# Fitting a minibinder to Rv2175c

The surface this binder covers is part helix and part loop, with aromatic and aliphatic side chains set among charged ones. It belongs to the wHTH domain-containing DNA-binding protein Rv2175c, from Actinomycetes, and the sequence here may be just one domain.

Target: MQKKISNAGGPAFYSLADAAWILGIDHNEVHRAVRVGALRAVRRRSRLVIPAAELRRALNGGTR

Starting binder, 82 residues: SEEEEEESEESLRLLRSLRRLLRKYMKLVLNNDGSEESKREIREVAREIYRIFRKIFRVARSSGLRRKVRNQKRRFEEFRAQ

Co-folded model of the target and the binder:
Amino acid sequence: MQKKISNAGGPAFYSLADAAWILGIDHNEVHRAVRVGALRAVRRRSRLVIPAAELRRALNGGTR
Amino acid sequence: SEEEEEESEESLRLLRSLRRLLRKYMKLVLNNDGSEESKREIREVAREIYRIFRKIFRVARSSGLRRKVRNQKRRFEEFRAQ
């Protein structure tokens, strides 16, 4: 699939598998983080996905 | 595999560098505002990542390491296509 980038910046949501790879943790750790609330997930079209903003926070260590 | 091989210190350093570059790349993509500066940075880091992949493929001696790196390259390319 070809992505056009003028002002988009990238996908708004990522799968749990992609989130695991992006964060550098295994799949079980992502599922645990979602279960305990350490990583926010939302349901979209019957699938749990991670918002891009949440991944940005997790990668940058977050701000208060 | 034909024999048990320990990963060399060079392979481990390259893997560590690969992980660091992949994390940098992902941050750039997630924060990409569509500007030419952002696009240029993403391309530059992608080039470095491919260079590291090539280096690991040259020094890797075990089929296990080659398979891991090949899988990482596939995932990287899938991430880029999103």
């Amino acid at each position: 699939m070809q992505k056009k980038i003028s002002n988009a910046g990238g996908p708004a949501f990522y799968s749990l598998a992609d989130a695991a790879w992006i964060l550098g943790i295994d799949h079980n750790e992502v599922h645990r983080a979602v279960r305990v609330g350490a990583l926010r997930a939302v349901r979209r079209r019957s699938r749990l996905v991670i918002p891009a903003a949440e991944l940005r926070r997790a990668l940058n260590g977050g701000t208060r | 595999s034909e024999e048990e091989e320990e990963e060399s210190e060079e392979s481990l350093r390259l893997l560590r560098s690969l992980r660091r570059l992949l994390r940098k790349y992902m941050k750039l993509v997630l924060n990409n505002d569509g500007s030419e500066e952002s696009k240029r940075e993403i391309r530059e880091v992608a080039r470095e990542i491919y260079r590291i992949f090539r280096k690991i493929f040259r020094v890797a001696r075990s089929s296990g390491l080659r398979r891991k790196v090949r899988n990482q390259k596939r995932r990287f390319e899938e991430f880029r296509a999103q």

Every structure and binding effect below comes from computation rather than measurement. Each mutant carries substitutions in the binder and is compared with the running best from which it is made. At first that is the starting design, which cannot be placed reliably on the target.

## Arginine 23 to leucine, leucine 30 to glutamate

Problem: Is this mutant an improvement over the running best?

Solution: No, it is a predicted step backward. Both positions lie in helix 1, which loses a positive charge and gains a negative one, but there are no trustworthy contacts to explain the loss.

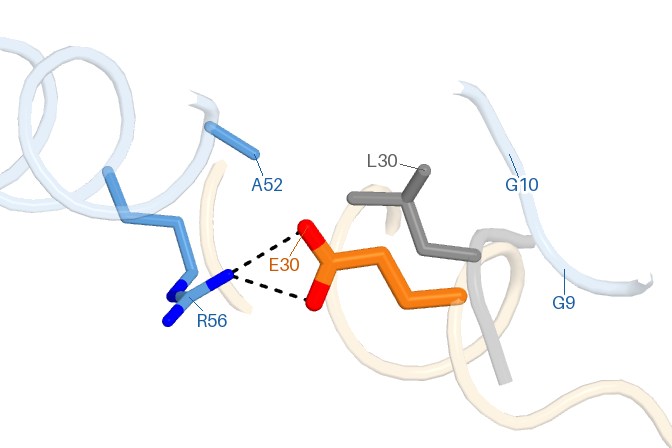
Leucine 30 to glutamate near target Gly9, Gly10, Ala52 and Arg56, overlaid on the new pose, with the old side chain gray, the new orange and target residues blue. In every panel, a dashed line is a polar contact in that particular model; the text goes by what most predictions agree on, which may be fewer bonds.

## Leucine 30 to glutamate, arginine 75 to phenylalanine

Problem: Does this mutant bind more tightly or more loosely?

Solution: More loosely, by prediction. The substitutions sit in helices 1 and 3. Glu30 appears in both losses so far, but never alone, so it cannot take the blame.

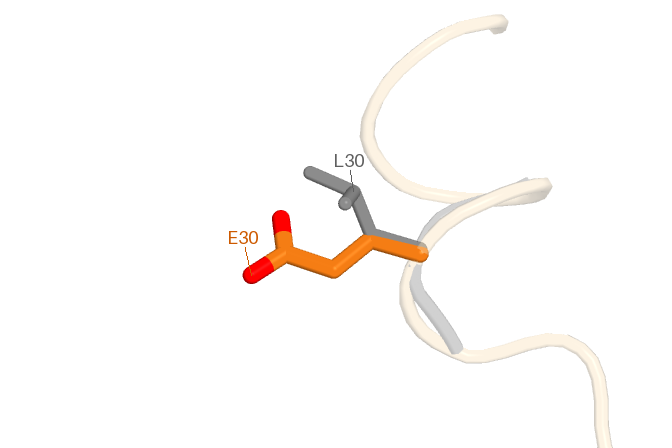
Leucine 30 to glutamate, overlaid on the new pose, with no target residue nearby.

## Phenylalanine 79 to tyrosine

Problem: Is binding diminished with tyrosine at 79?

Solution: Yes, predicted binding is diminished. This helix 3 ring gains only a hydroxyl, and the placement is too uncertain to show why that hurts.

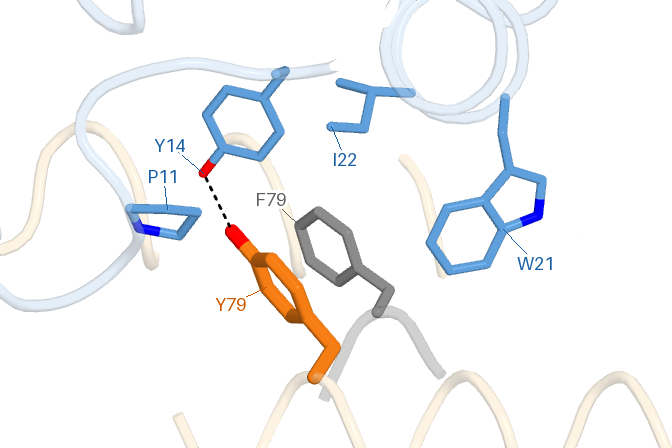
Phenylalanine 79 to tyrosine, with target Pro11, Tyr14, Trp21 and Ile22.

## Glutamine 82 to aspartate

Problem: What happens to binding with aspartate at 82?

Solution: It is roughly unchanged in the model. An acidic side chain at the binder's tail leaves the docking unresolved, and the starting design stays.

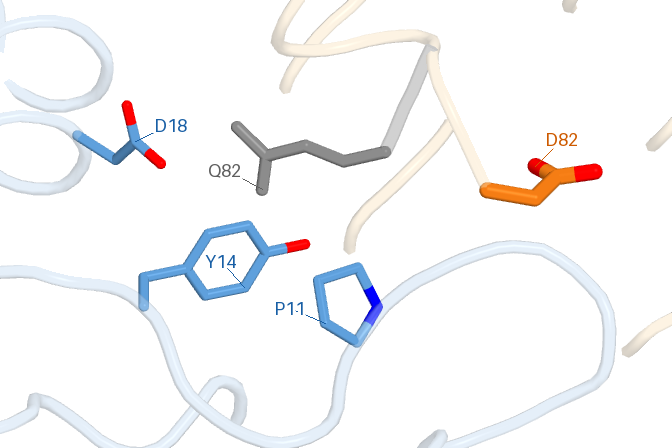
Glutamine 82 to aspartate, with target Pro11, Tyr14 and Asp18.

## Arginine 23 to phenylalanine, arginine 75 to valine

Problem: Is this mutant a stronger binder?

Solution: No, it is predicted to be weaker. Helices 1 and 3 each trade a charge for a hydrophobic group, and no dependable interface emerges.

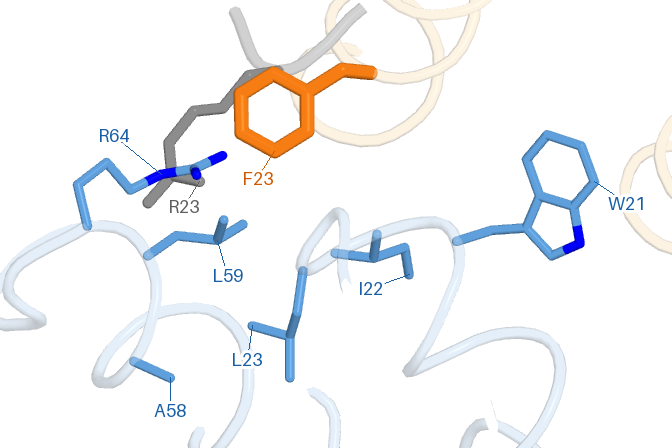
Arginine 23 to phenylalanine, with target Trp21, Ile22 and Leu59.

## Asparagine 31 to serine, asparagine 32 to aspartate

Problem: Does this pair improve on the running best?

Solution: No, it is computed to be on par. The end of helix 1 and the following loop stay polar, and the binder's position stays uncertain.

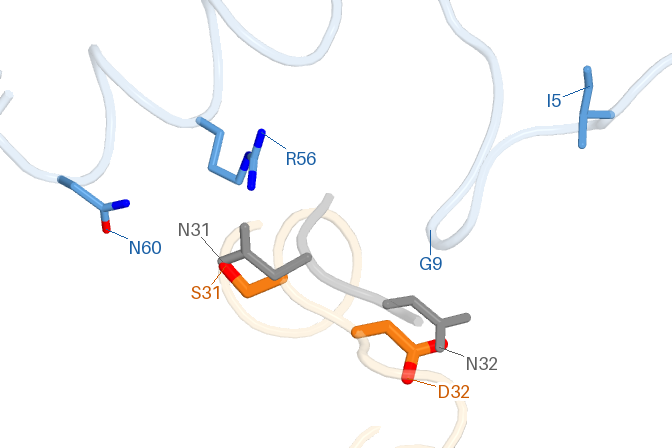
Asparagine 31 to serine and asparagine 32 to aspartate, with target Ile5, Gly9, Arg56 and Asn60.

## Glutamate 4 to valine, serine 17 to glutamate

Problem: Is binding tighter or looser with this pair?

Solution: Neither; it is expected to be about the same. A negative charge effectively moves from the opening loop into helix 1, without settling the binder on the target.

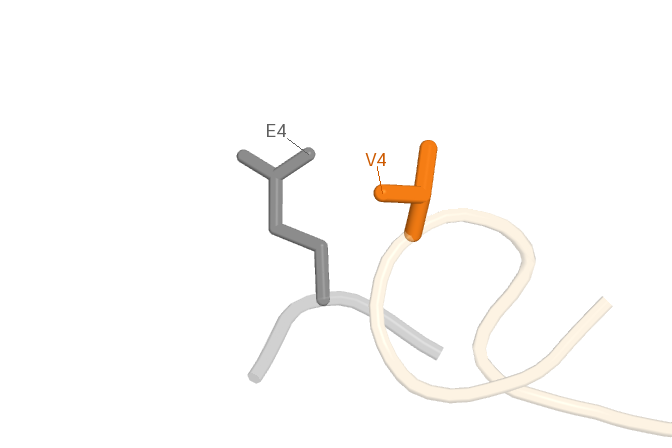
Glutamate 4 to valine, overlaid on the new pose, with no target residue nearby.

## Lysine 39 to arginine, arginine 75 to alanine

Problem: Is binding diminished in this mutant?

Solution: No, predicted binding is enhanced, and this becomes the running best. The binder now has a credible placement, with its Leu30 against target Tyr14, Ala52, Leu55 and Arg56. Yet Arg39, in helix 2, only grazes target Lys4, and Ala75, in helix 3, makes no lasting contact. Their contacts do not explain the gain, and neither substitution can be credited alone.

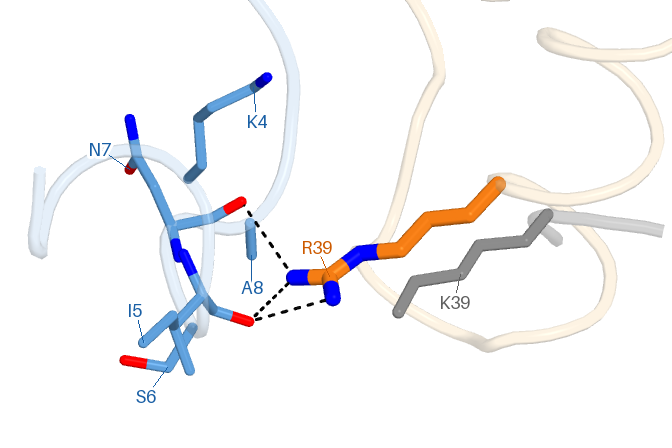
Lysine 39 to arginine, with target Lys4 through Ala8.

## Leucine 30 to tyrosine, aspartate 33 to isoleucine

Problem: What happens if we go with this pair?

Solution: Predicted binding gets much weaker, and the placement becomes unreliable. Binder Leu30 nestles among target side chains and hydrogen-bonds through its backbone to target Arg56, whereas the binder's loop residue Asp33 merely brushes target Ala8 and Gly9. Tyrosine may be too bulky for leucine's spot, though isoleucine could also upset the loop.

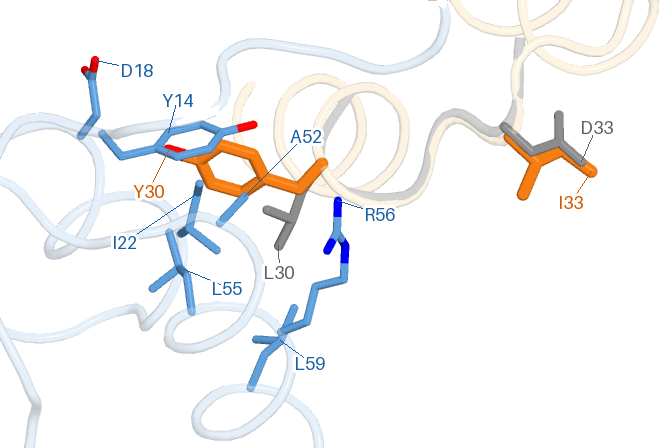
Leucine 30 to tyrosine and aspartate 33 to isoleucine, overlaid on the earlier pose, with target Tyr14, Ala52, Leu55 and Arg56.

## Asparagine 32 to histidine

Problem: Does histidine at 32 make a stronger binder?

Solution: No, a weaker one in the model. Binder Asn32 rests on target Gly9, their backbones joined by a hydrogen bond. With histidine the docking turns doubtful, leaving the cause unclear.

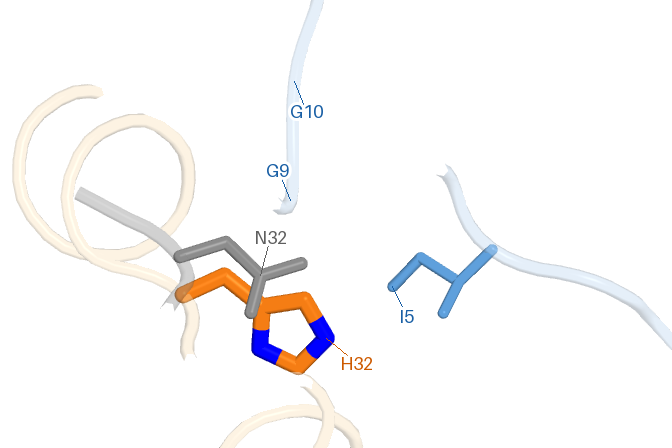
Asparagine 32 to histidine, with target Ile5, Gly9 and Gly10.

## Asparagine 32 to arginine, arginine 39 to phenylalanine

Problem: Is this mutant an improvement?

Solution: No, it is a large predicted step backward, with no clear placement. The old residues meet target Gly9 and, lightly, Lys4, so either replacement might disturb the fit along that target loop.

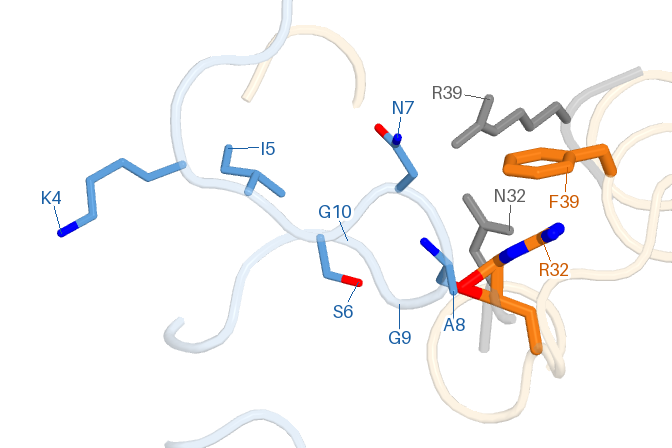
Asparagine 32 to arginine and arginine 39 to phenylalanine, with target Lys4 through Gly10.

## Glutamine 82 to asparagine

Problem: Does asparagine at 82 tighten or loosen binding?

Solution: It loosens predicted binding greatly. Binder Gln82 lies against target Pro11, and the mutant no longer docks convincingly. A shorter side chain may not reach, though that seems a small cause for so large a loss.

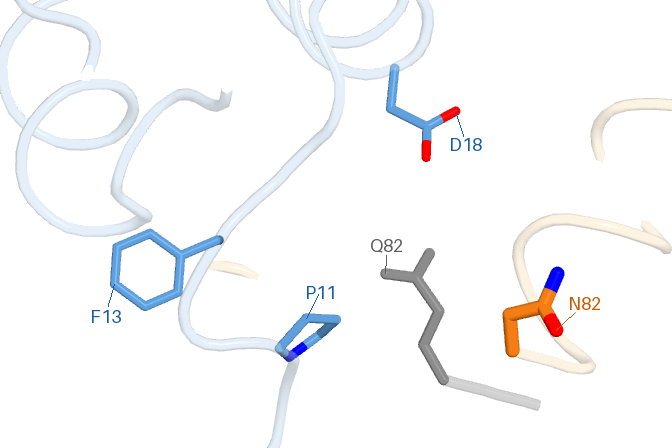
Glutamine 82 to asparagine, with target Pro11, Phe13 and Asp18.

## Arginine 23 to tyrosine

Problem: Is binding diminished with tyrosine at 23?

Solution: Yes, sharply, according to the prediction. Binder Arg23 only skims target Trp21, Ile22 and Gly24, which hardly explains why the mutant loses its defined placement.

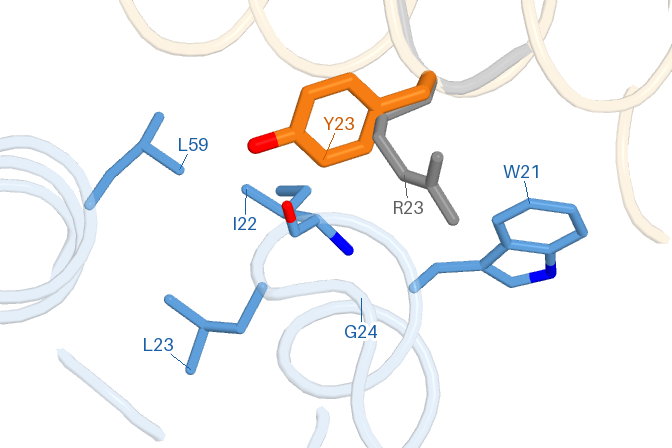
Arginine 23 to tyrosine, overlaid on the earlier pose, with target Trp21, Ile22, Gly24 and Leu59.

## Methionine 26 to lysine

Problem: What happens to binding with lysine at 26?

Solution: It improves greatly in the model, giving a new running best. Met26, in helix 1, lies against target Asp18, Trp21 and Ile22. Lysine keeps the packing against Trp21 and Ile22 and adds hydrogen bonds to their backbones. Carbonyls near a helix end often lack partners, so its amino group plausibly caps the target helix, which methionine cannot do.

Elsewhere, binder Arg23 gains a hydrogen bond to the target's Leu59 backbone, while binder Tyr25 and Leu30 pick up target Trp21 and Ile22, respectively. Binder Arg19, Leu30 and Gln82 let go of target Trp21, Ala52 and Pro11, in that order.

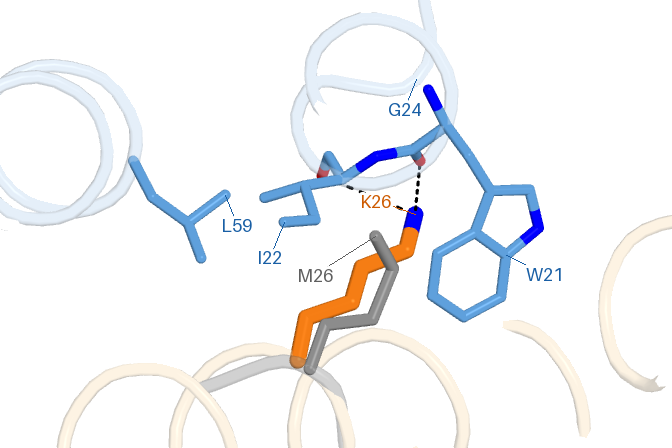
Methionine 26 to lysine, overlaid on the new pose, with target Trp21, Ile22, Gly24 and Leu59.

## Asparagine 71 to tyrosine

Problem: Is the mutant with tyrosine at 71 a stronger binder?

Solution: No, it is predicted to bind about as well, and is not kept. Neither residue at this helix 3 position touches the target consistently.

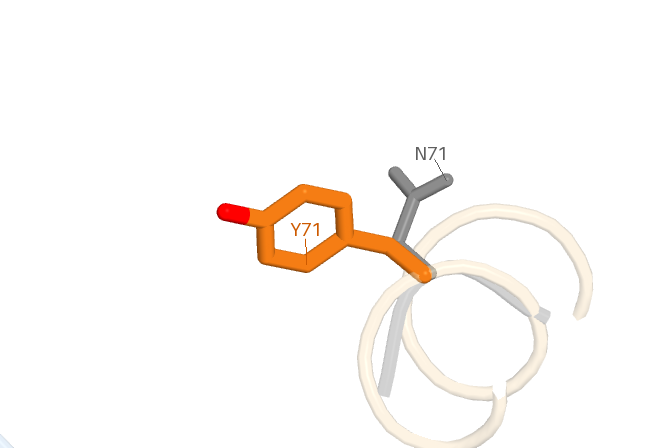
Asparagine 71 to tyrosine, with no target residue nearby.

## Lysine 26 to phenylalanine

Problem: Is phenylalanine at 26 an improvement?

Solution: No, it is a big computed step backward, and the placement becomes uncertain. The ring cannot donate lysine's hydrogen bonds to the backbones of target Trp21 and Ile22, a likely reason for the loss.

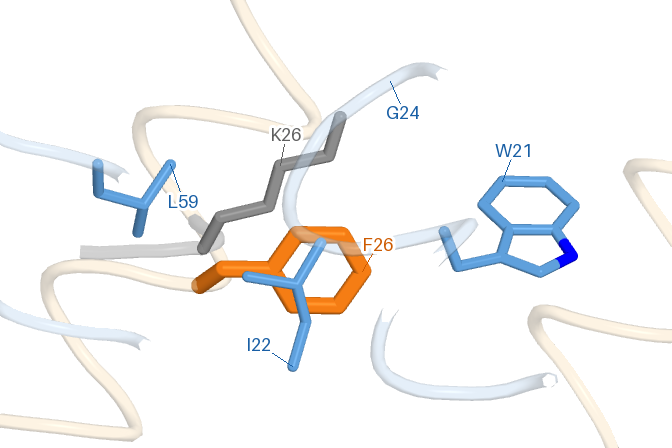
Lysine 26 to phenylalanine, with target Trp21, Ile22, Gly24 and Leu59.

## Tyrosine 25 to histidine, lysine 26 to aspartate

Problem: Does this mutant bind more tightly or more loosely?

Solution: Far more loosely, the model says. In helix 1, His25 loses tyrosine's packing against target Trp21. Asp26 hydrogen-bonds to that tryptophan and touches target Ile22, but lacks lysine's bonds to their backbones. The binder shifts, gaining contacts such as a hydrogen bond from its Asn31 to target Asn60 while losing others, including its Leu30 against target Ile22. Either substitution could be responsible.

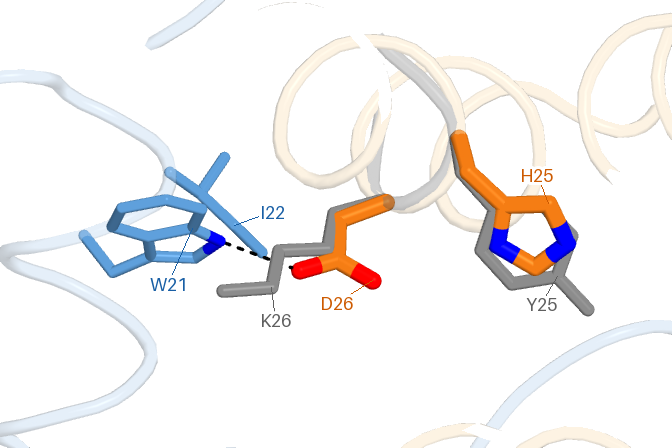
Tyrosine 25 to histidine and lysine 26 to aspartate, overlaid on the new pose, with target Trp21 and Ile22.

## Arginine 23 to tyrosine, asparagine 32 to histidine

Problem: Is binding diminished with these two together?

Solution: No, it is predicted to be enhanced, and both join the running best. Binder Tyr23 packs against target Leu59, replacing arginine's hydrogen bond to that backbone. Binder His32 keeps target Gly9, reaches Ile5, hydrogen-bonds to the Ser6 backbone and pairs backbone to backbone with Gly10. Binder Arg39 and Ile42 also close on target Ile5, and the backbone of binder Phe79 bonds to target Lys4.

Each substitution loses when tried alone, before Lys26 is present. That lysine may seat the binder so they fit, or the two may need each other.

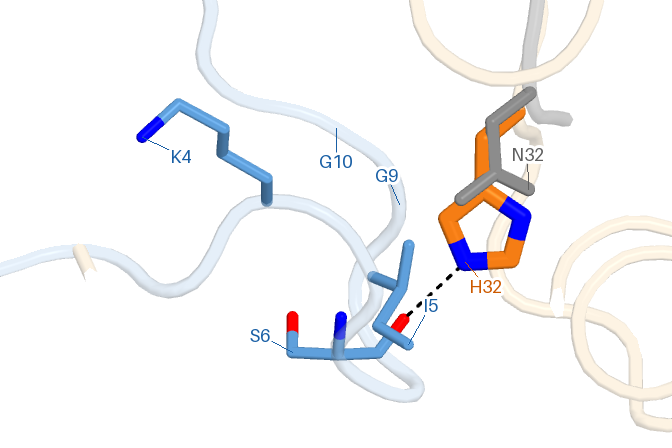
Asparagine 32 to histidine, with target Lys4, Ile5, Ser6, Gly9 and Gly10.

## Phenylalanine 79 to lysine

Problem: What happens to binding with lysine at 79?

Solution: Predicted binding gets much weaker. Binder Phe79 sits among target Lys4, Tyr14, Asp18, Trp21 and Ile22. Lysine forms a salt bridge with Asp18 but keeps only the Trp21 packing. Binder Leu22 also loses target Trp21, and binder His32 loses target Ile5 and Ser6. The charge pair apparently cannot replace a well-surrounded ring.

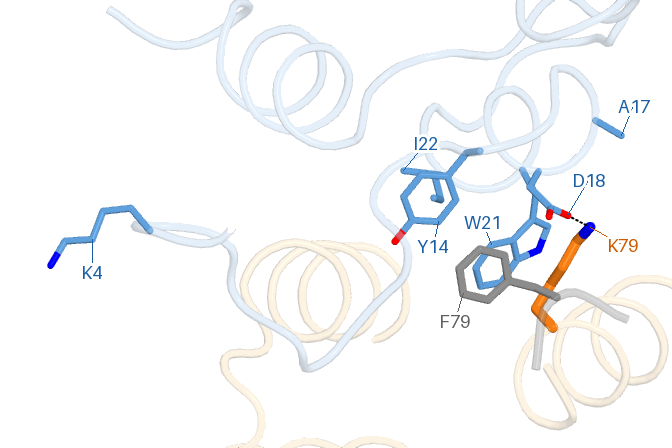
Phenylalanine 79 to lysine, with target Lys4, Tyr14, Asp18, Trp21 and Ile22.

## The final design

The overall best carries arginine 23 to tyrosine, methionine 26 to lysine, asparagine 32 to histidine, lysine 39 to arginine and arginine 75 to alanine. It is predicted to bind far better than the start, through a confidently modelled interface.

Final binder: SEEEEEESEESLRLLRSLRRLLYKYKKLVLNHDGSEESRREIREVAREIYRIFRKIFRVARSSGLRRKVRNQKRAFEEFRAQ

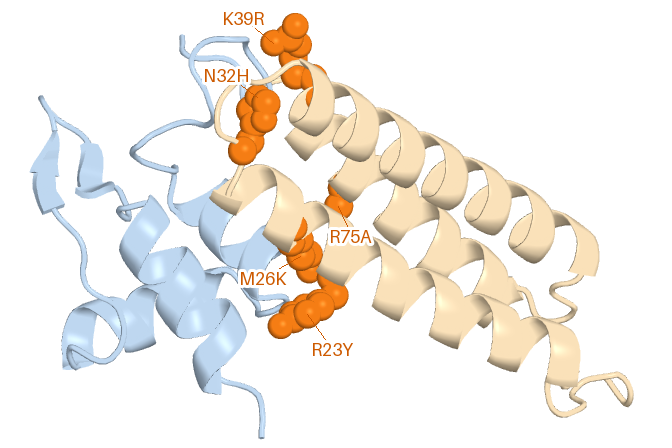
The final complex, with the target pale blue, the binder pale orange and the changed side chains as orange spheres.

## What this target wants

The predictions favor hydrophobic cover for the target's helices. Binder Leu22, Tyr25, Phe76 and Phe79 gather around target Trp21, binder Leu30 fits among target Tyr14, Ile22, Leu55 and Arg56, and binder Tyr23 covers target Leu59.

They also favor hydrogen bonds to the target's backbone. The clearest case is binder position 26, which suits a long side chain tipped with a donor. Along the target's N-terminal loop, binder His32 supplies such bonds and joins binder Arg39 and Ile42 around target Ile5.

The models argue against phenylalanine at binder position 26 and lysine at 79. Aspartate at 26 and glutamate or tyrosine at 30 are suspect too, though they appear only in double mutants. Context matters as well: Tyr23 and His32 are favored here only as a pair, with Lys26 already in place.